User: The target is a DUF1844 domain-containing protein from Nitrospirota.

Target sequence: MAESDAAHQAPAFPVTFSSFVISLGSSSLMLMGEKLDPQQQAVPVNLPQAKEIIDLLSVLEEKTKGNLTSEEQTVLRDMLYALRMKYVSLSSGK

Starting nanobody: QVQLQESGGGLVAAGGSLRLSCAASGNLDRIVFIGWYRQAPGKERELVASINPRGQINYADSVKGRFTISRDNAKNTVYLAMASLKPEDTAVYYCAAEEIVLSSGRGDFPLGKRYWGQGTQVTVSS

Predicted structure:
């Protein structure tokens, strides 16, 4: 009932492992300056917070090893790759 | 492979209210954005209300205080509650969702893929 009346809450799509990873990783991308809709207001860049999310997802990768479906593994792997590449590009150019 | 189905449009008198619904189906795991757009005759399509990946809700200035975006997680449905409607709100309203594309390997990613519903007409008479 509270979820169906969530006019004052940030809505989310159904929670699955993959949608959780996508939601969390996309938040990190926005903190690194990415926009998914050119009309959407930009979020201020915050590299330290973006890095915290990358670290959290890295912990999830380790803790879920051997327990993910093929699709879940692909989503997590691809998201971490995208985040790490963007972070390195913005922080030091390694 | 995402489908969006809008409903709830119609004819309403100025000052009235409508509630639009957007039912989403298909593989929704990679959807990072959902929003409502509108296009009035002879005008460009414009963002009305959206929810970003951080869960922040944004409204166009012209609708702030009158429109409310919300969601029912159990039904994979996003709503636009429209109150105090004006003739200027007359438009086709579209639901849109953005899918993140992660596998390109290009340095300017992520690339988004946009899905649109068919649109629902809202007509506000004076």
């Amino acid at each position: 009932m509270a979820e169906s009346d969530a006019a004052h809450q940030a809505p989310a799509f159904p929670v699955t492992f993959s949608s959780f990873v996508i939601s969390l990783g996309s938040s990190s991308l926005m903190l690194m300056g990415e926009k998914l809709d050119p009309q959407q207001q930009a979020v201020p860049v915050n590299l330290p917070q973006a890095k915290e999310i990358i670290d959290l997802l890295s912990v999830l990768e380790e803790k879920t090893k051997g327990n993910l479906t093929s699709e879940e593994q692909t989503v997590l792997r691809d998201m971490l790759y995208a985040l790490r590449m963007k972070y390195v590009s913005l922080s030091s150019g390694k | 492979q995402v489908q969006l189905q809008e409903s709830g449009g119609g004819l309403v008198a100025a000052g009235g209210s409508l509630r639009l619904s957007c039912a989403a189906s298909g593989n929704l795991d990679r959807i990072v954005f959902i929003g409502w757009y509108r296009q009035a005759p002879g005008k460009e399509r414009e963002l009305v209300a959206s929810i970003n990946p951080r869960g922040q809700i944004n409204y166009a200035d012209s609708v702030k205080g009158r429109f409310t975006i919300s969601r029912d997680n159990a039904k994979n449905t996003v709503y636009l509650a429209m109150a105090s409607l004006k003739p200027e709100d007359t438009a086709v309203y579209y639901c849109a969702a953005e899918e993140i594309v992660l596998s390109s390997g290009r340095g300017d990613f992520p690339l988004g893929k946009r899905y649109w519903g068919q649109g629902t007409q809202v007509t506000v008479s004076s």

Advisor: All structures and binding outcomes here are computational predictions, not measurements.

User: Numbering each chain sequentially, is the nanobody with Val32Ser and Asn52Tyr expected to bind less well than the starting baseline?

Advisor: Yes, weaker binding is predicted. Val32 in CDR1 rests against target Leu36, whereas serine only grazes target Ile22 and Ser26. In CDR2, Tyr52 replaces a faint contact with target Met30 by hydrogen bonds to Asp37 and Gln40. However, the binder shifts and loses packing on target Phe13 and Ile22, which may outweigh those bonds.

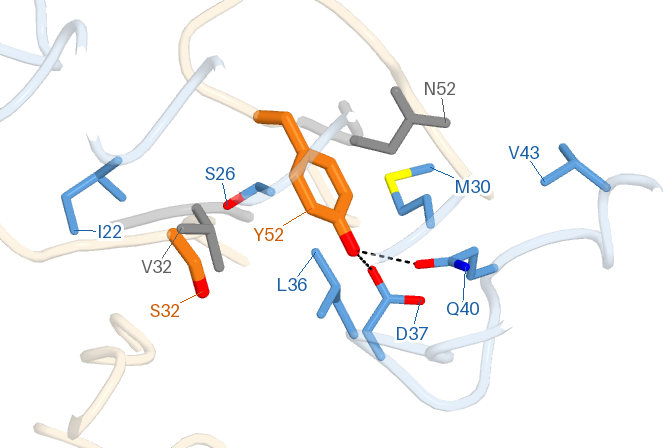
Asn52Tyr and Val32Ser, with old side chains gray, new ones orange and target residues, including Leu36, Asp37 and Gln40, blue. The close-ups each come from a single predicted structure, whose polar contacts are dashed; the description keeps to bonds found in a majority of the models.

User: Is complex formation favoured or disfavoured by Ile31Glu with Gly55Asn?

Advisor: Strongly disfavoured, in the prediction. Ile31 in CDR1 lies against target Phe13, while Gly55 in CDR2 has no stable contact. The variant cannot be placed reliably. Putting a charge against an aromatic ring is a plausible cost, though the two edits are not separated.

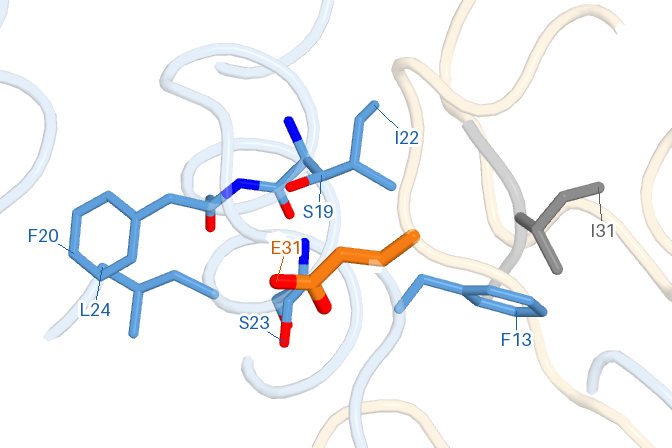
Ile31Glu, overlaid on the baseline pose, near target Phe13, Phe20 and Ile22.

User: Does the variant with Ile34Trp and Ile100Ser lose predicted affinity?

Advisor: Yes, a large loss is predicted. Ile34 in CDR1 meets target Phe13, and Ile100 in CDR3 meets target Ile22. No dependable pose emerges for the variant. Tryptophan may be too bulky for the first site, and serine too small and polar for the second.

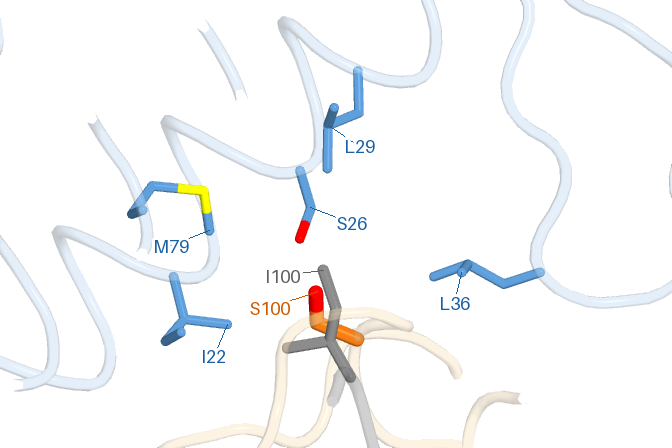
Ile100Ser, overlaid on the baseline pose, near target Ile22, Leu36 and Met79.

User: Choose one label for Arg30Glu with Arg54Phe: beneficial, detrimental or neutral.

Advisor: Detrimental, as modelled. Arg30 in CDR1 lies along target Ile22 and forms a salt bridge with Glu71, while Arg54 in CDR2 hydrogen-bonds to target Ser27. The variant's placement is uncertain, but reversing the charge at position 30 could turn attraction into repulsion.

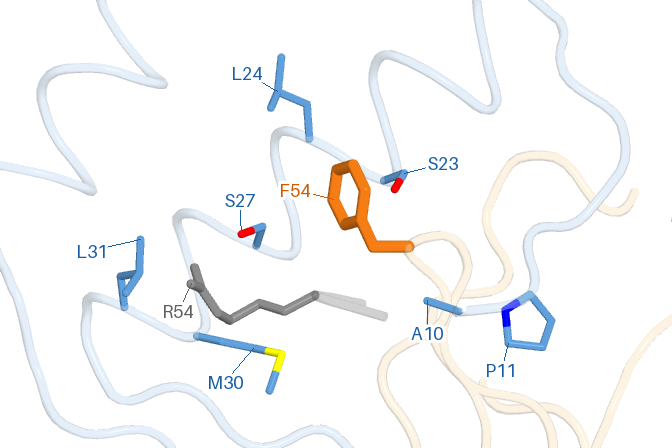
Arg54Phe, overlaid on the baseline pose, near target Ser27, Met30 and Leu31.

User: Is the variant with Leu102Val and Phe109Tyr expected to bind less well than the baseline?

Advisor: Yes, weaker binding is predicted. In CDR3, Val102 keeps leucine's contacts with target Asp78 and Met79, and position 109 goes from brushing target Glu34 to resting on Ala82. Framework Arg71 loses its packing against target Ala12. These contacts do not clearly explain the decline.

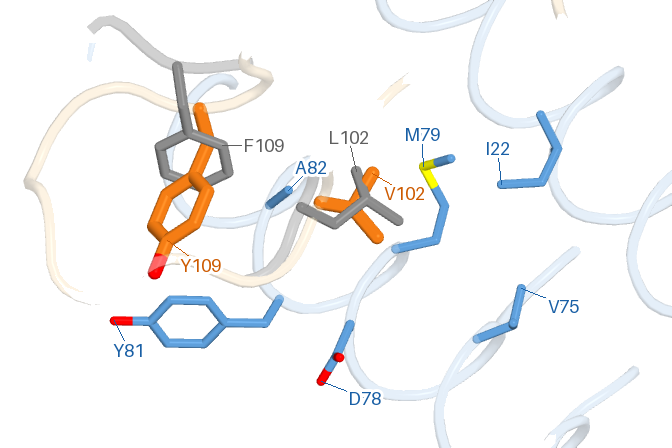
Phe109Tyr and Leu102Val with target Asp78, Met79 and Ala82.

User: Do Glu98Thr and Arg106Gly favour or disfavour complex formation?

Advisor: They are predicted to favour it, and both enter the baseline. In CDR3, Glu98 hardly reaches target Leu36, whereas Thr98 hydrogen-bonds to target Asp37. Offering that carboxylate a hydroxyl instead of another negative charge makes chemical sense. Binder Asp29 also gains contact with target Ser19, and framework Tyr37 with target Gln39. Position 106 has no lasting contact either way, but could contribute through loop shape.

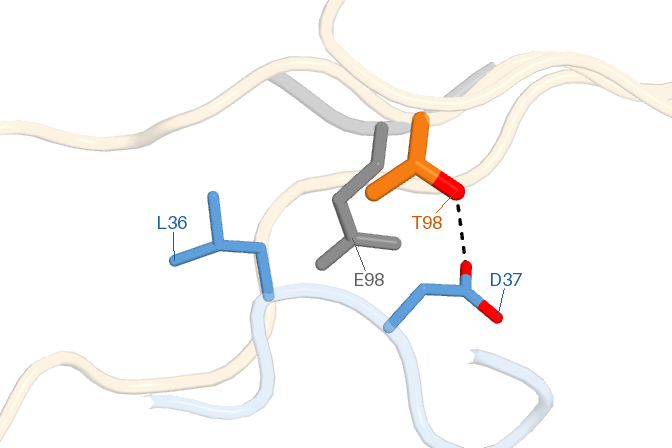
Glu98Thr beside target Leu36 and Asp37.

User: Does this new baseline lose modelled affinity with Val32Asn and Asn52Met?

Advisor: No, predicted affinity is roughly preserved, and the baseline stays. Asn32 keeps valine's contacts with target Ser26 and Leu36 and adds a hydrogen bond to Ser26. Met52 extends asparagine's contact with target Met30 to Leu36 and Gln40. Losses elsewhere, including the bond from binder Arg54 to target Ser27, may offset these gains.

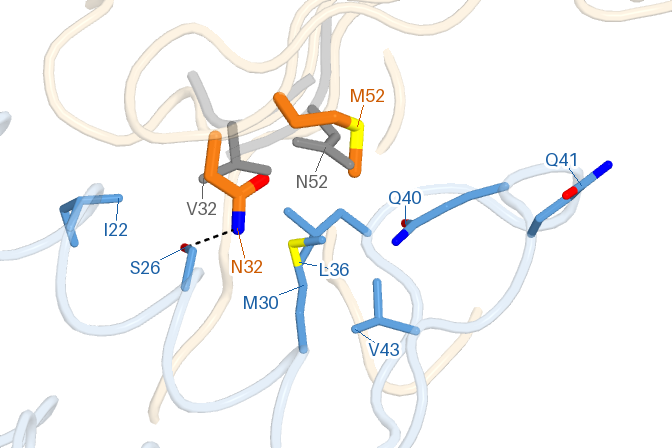
Val32Asn and Asn52Met among target Ser26, Met30, Leu36 and Gln40.

User: Is Gly55Ser with Ile100Tyr beneficial, detrimental or neutral?

Advisor: Strongly detrimental, by prediction. Position 55 only skims the target loop around Pro11, before and after. Tyr100 keeps the contact with target Ile22 and reaches Met79, but the binder moves, and its Asp29 loses packing against target Ser18 and Ser19. The larger ring may fit only by displacing the binder.

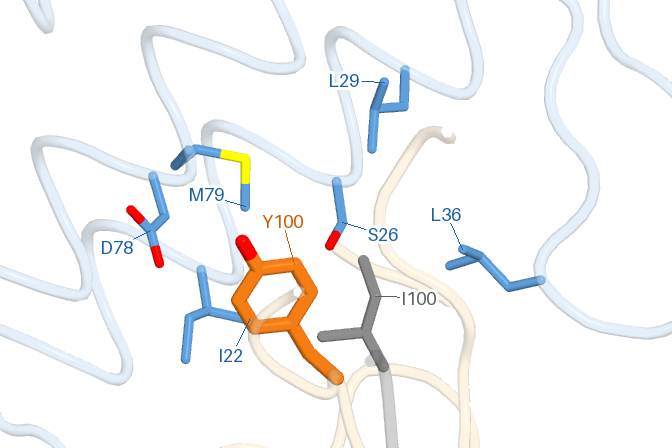
Ile100Tyr among target Ile22, Leu36 and Met79.

User: Is the variant with Gly112Ala and Arg114His expected to bind less well than the baseline?

Advisor: Yes, weaker binding is predicted. In CDR3, Arg114 forms a salt bridge with target Asp37, while the mostly uncharged histidine sits against target Pro38 instead. Position 112 trades a slight touch on target Leu36 for one on Lys35. The pose changes, and binder Asp29 loses its hydrogen bond to target Thr16. The missing charge pair is a likely contributor.

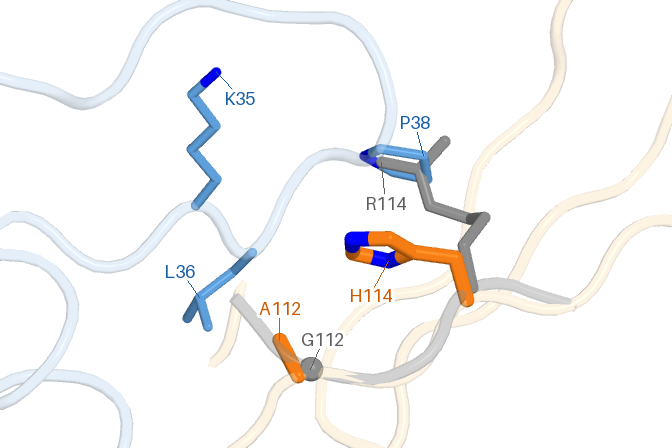
Arg114His and Gly112Ala near target Lys35, Leu36 and Pro38, with the old binder overlaid on the new pose.

User: Is complex formation favoured or disfavoured by Pro53Asp with Arg54Glu?

Advisor: Heavily disfavoured, as computed. In the baseline these CDR2 residues cover target Ser26, Ser27, Met30 and Leu31. The variant has no trustworthy pose. Adjacent carboxylates probably suit this uncharged, partly greasy surface poorly, and losing proline may loosen the loop.

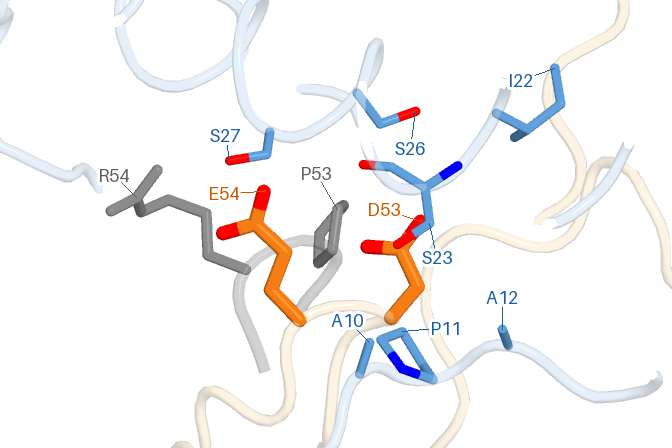
Arg54Glu and Pro53Asp, overlaid on the baseline pose, near target Ser23, Ser26 and Ser27.

User: Is modelled affinity lost with Pro53Lys and Arg54Gly?

Advisor: Yes, a loss is predicted. Proline's contacts with target Ser26 and Met30 give way to lysine's with Phe13, Ser19 and Ser23, while Gly54 keeps none of arginine's. The binder shifts, and its Ala24 and Leu28 leave target Phe13. Uncovering the patch around target Met30 may be part of the cost.

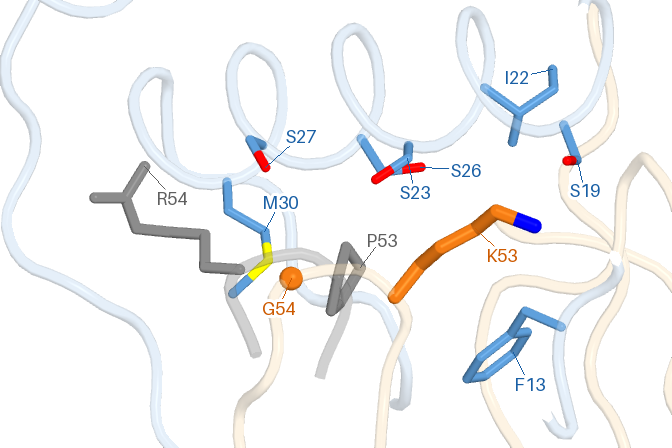
Pro53Lys and Arg54Gly with target Phe13, Ser23, Ser27 and Met30.

User: Which label fits Phe33Ser with Arg54Trp: beneficial, detrimental or neutral?

Advisor: Neutral in the prediction, so neither edit is kept. In CDR1, Ser33 exchanges phenylalanine's packing against target Asp37 and Gln40 for a hydrogen bond to Asp37. Trp54 lacks arginine's bond to target Ser27 but covers Ser26, Ser27 and Met30 in a shifted pose. This suggests that position 54 can do without a positive charge.

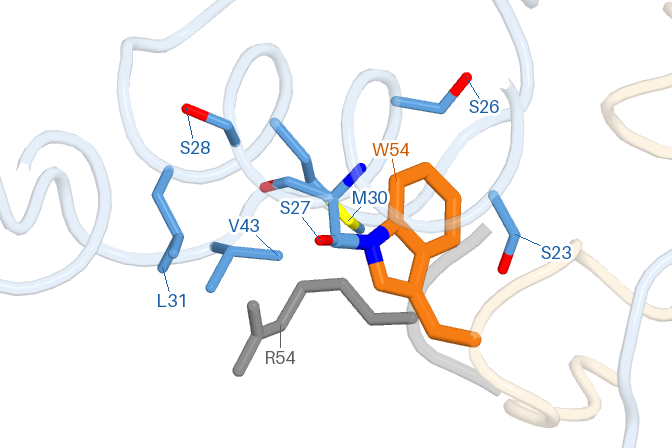
Arg54Trp beside target Ser26, Ser27 and Met30.

User: Is the variant with Arg30Ser and Leu111Ile expected to bind less well?

Advisor: Yes, weaker binding is predicted. Ser30 gives up the salt bridge to target Glu71 and scarcely reaches Ile22, which also loses its contact with binder Ile100. Position 111 in CDR3 has no consistent partner in either form, so the shortened side chain at 30 is the likelier cause.

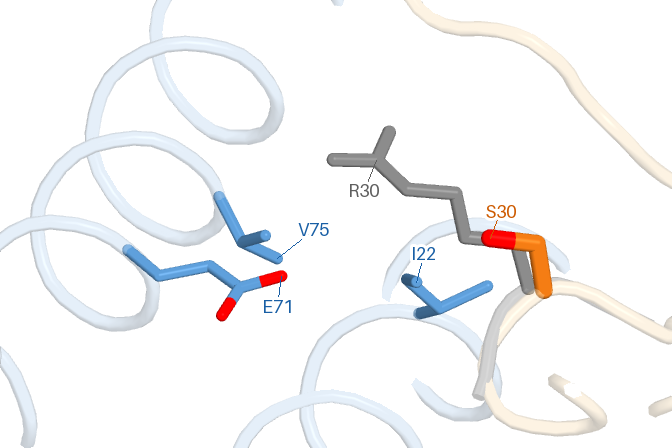
Arg30Ser near target Ile22, Glu71 and Val75.

User: Do Arg30Gly and Arg114Asp favour or disfavour the complex?

Advisor: They disfavour it, as modelled. The salt bridges to target Glu71 and Asp37 both disappear, leaving Gly30 just brushing target Ile22 and Asp114 just brushing target Pro38. The new aspartate may also be repelled by target Asp37.

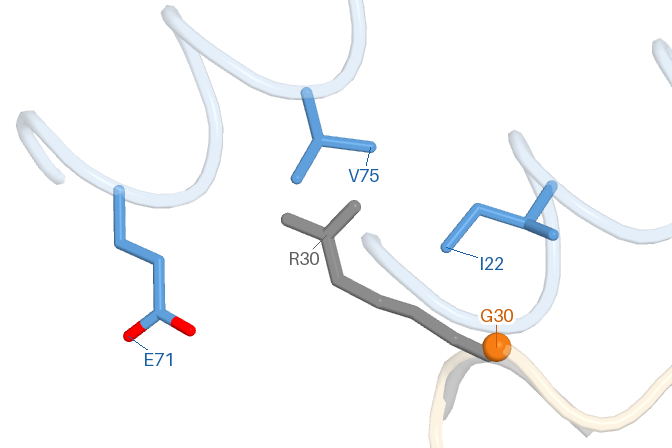
Arg30Gly near target Ile22, Glu71 and Val75.

User: Does the variant with Arg54Leu and Arg114Lys lose modelled affinity?

Advisor: No, it gains greatly in predicted affinity and becomes the baseline. Leu54 drops arginine's hydrogen bond to target Ser27 and its contact with Leu31, but stays against Ser27 and Met30, where a nonpolar side chain should suit the methionine. Lys114 preserves the salt bridge to target Asp37, also packs against it, and hydrogen-bonds to Gln39. Binder Tyr37 and Ser50 gain hydrogen bonds to target Gln40, and binder Phe33 reaches target Met30. Neither edit can be credited alone.

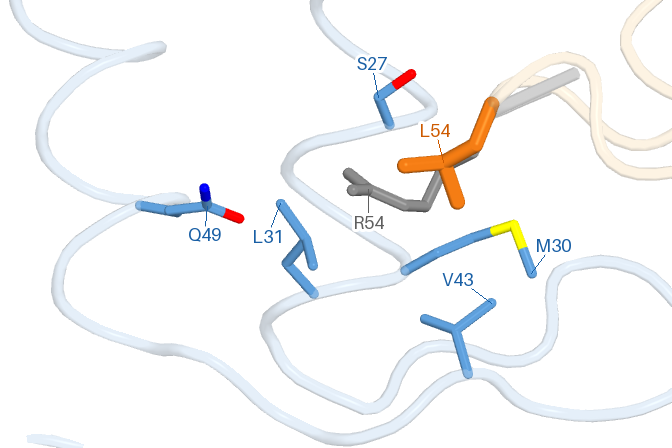
Arg54Leu beside target Ser27, Met30 and Leu31.

User: Against that baseline, is Ile34Val with Pro110Ile beneficial, detrimental or neutral?

Advisor: Detrimental, by prediction. Ile34 has no stable contact in this baseline, and valine gains one with target Phe13. But Pro110 in CDR3 nestles against target Leu29, Glu34 and Leu36, and isoleucine retains only Leu29. Proline's rigid ring may hold the loop in a shape that fits there.

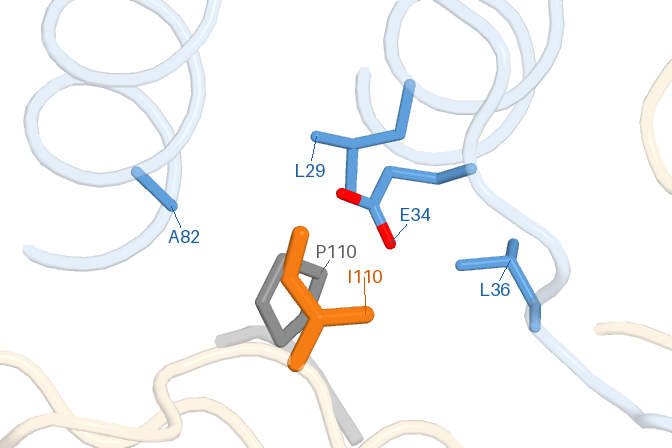
Pro110Ile among target Leu29, Glu34 and Leu36.

User: Is the variant with Ile100Leu and Pro110Ile expected to bind less well?

Advisor: Yes, weaker binding is predicted. Ile100 spans target Ile22 and Leu36, whereas leucine meets only Ile22, and Ile110 holds none of proline's contacts. Both replacements are still hydrophobic, which suggests that shape matters here.

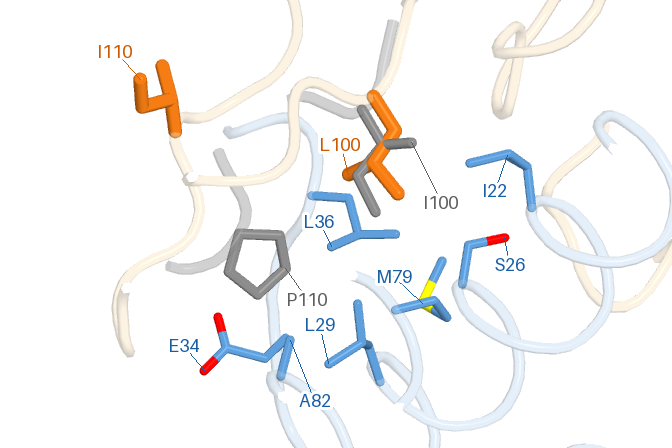
Ile100Leu and Pro110Ile with target Ile22, Leu29, Glu34 and Leu36.

User: Is complex formation favoured or disfavoured by Arg30Gly with Pro110Ile?

Advisor: Disfavoured, as computed. Arg30 now rests on target Ile22 without its earlier salt bridge, and glycine loses most of that contact. Ile110 again has no steady partner. Every step containing Pro110Ile fares worse, which implicates it, although it never appears alone.

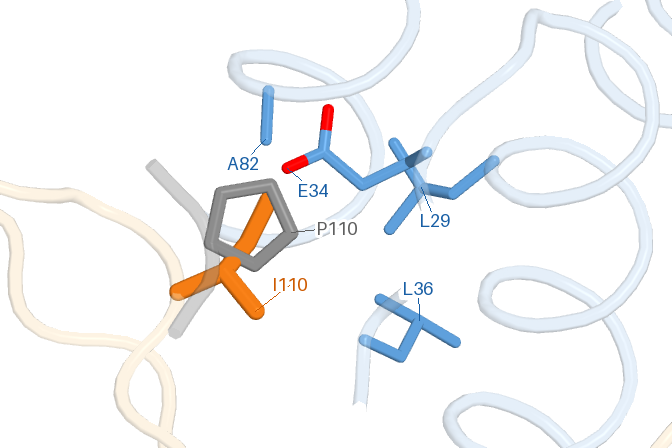
Pro110Ile near target Leu29, Glu34, Leu36 and Ala82.

User: Which design is best overall, and what does this target want from a binder?

Advisor: The best carries Arg54Leu, Glu98Thr, Arg106Gly and Arg114Lys, and is predicted to bind far better than the start.

Its sequence: QVQLQESGGGLVAAGGSLRLSCAASGNLDRIVFIGWYRQAPGKERELVASINPLGQINYADSVKGRFTISRDNAKNTVYLAMASLKPEDTAVYYCAATEIVLSSGGGDFPLGKKYWGQGTQVTVSS

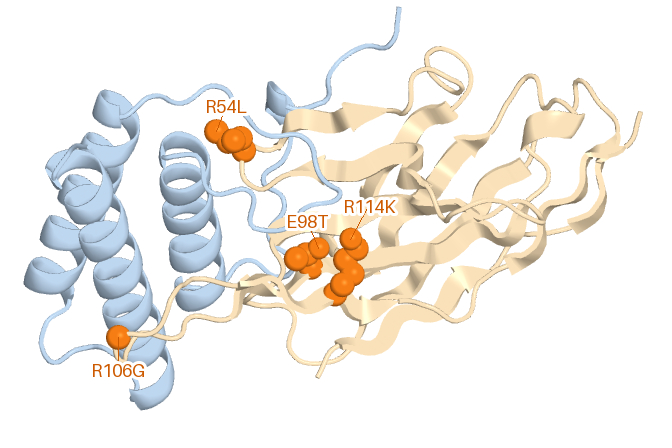
The whole final complex, with the target pale blue, the binder pale orange and side chains that differ from the start as orange spheres.

The predictions favour polar partners for the target loop from Asp37 to Gln40: a positive charge at binder position 114, a neutral hydrogen-bond donor at 98, and the hydroxyls of Tyr37 and Ser50.

Elsewhere they favour closely fitting, largely nonpolar contacts. Binder Pro53 and Leu54 cover the area around target Met30, while binder Ile100 and the long chain of Arg30 cover target Ile22. Binder Pro110 meets target Leu29 and Leu36, Leu102 meets target Met79, and Leu28 joins framework residues around target Phe13. Binder positions 32, 33 and 52 appear to tolerate some substitutions.

Because the edits come in pairs, single-position lessons remain inferences. The predictions argue against acidic residues at binder positions 30, 31, 53, 54 and 114, against shortening Arg30, against replacing Pro53 or Pro110, and against changing the size or branching of Ile100.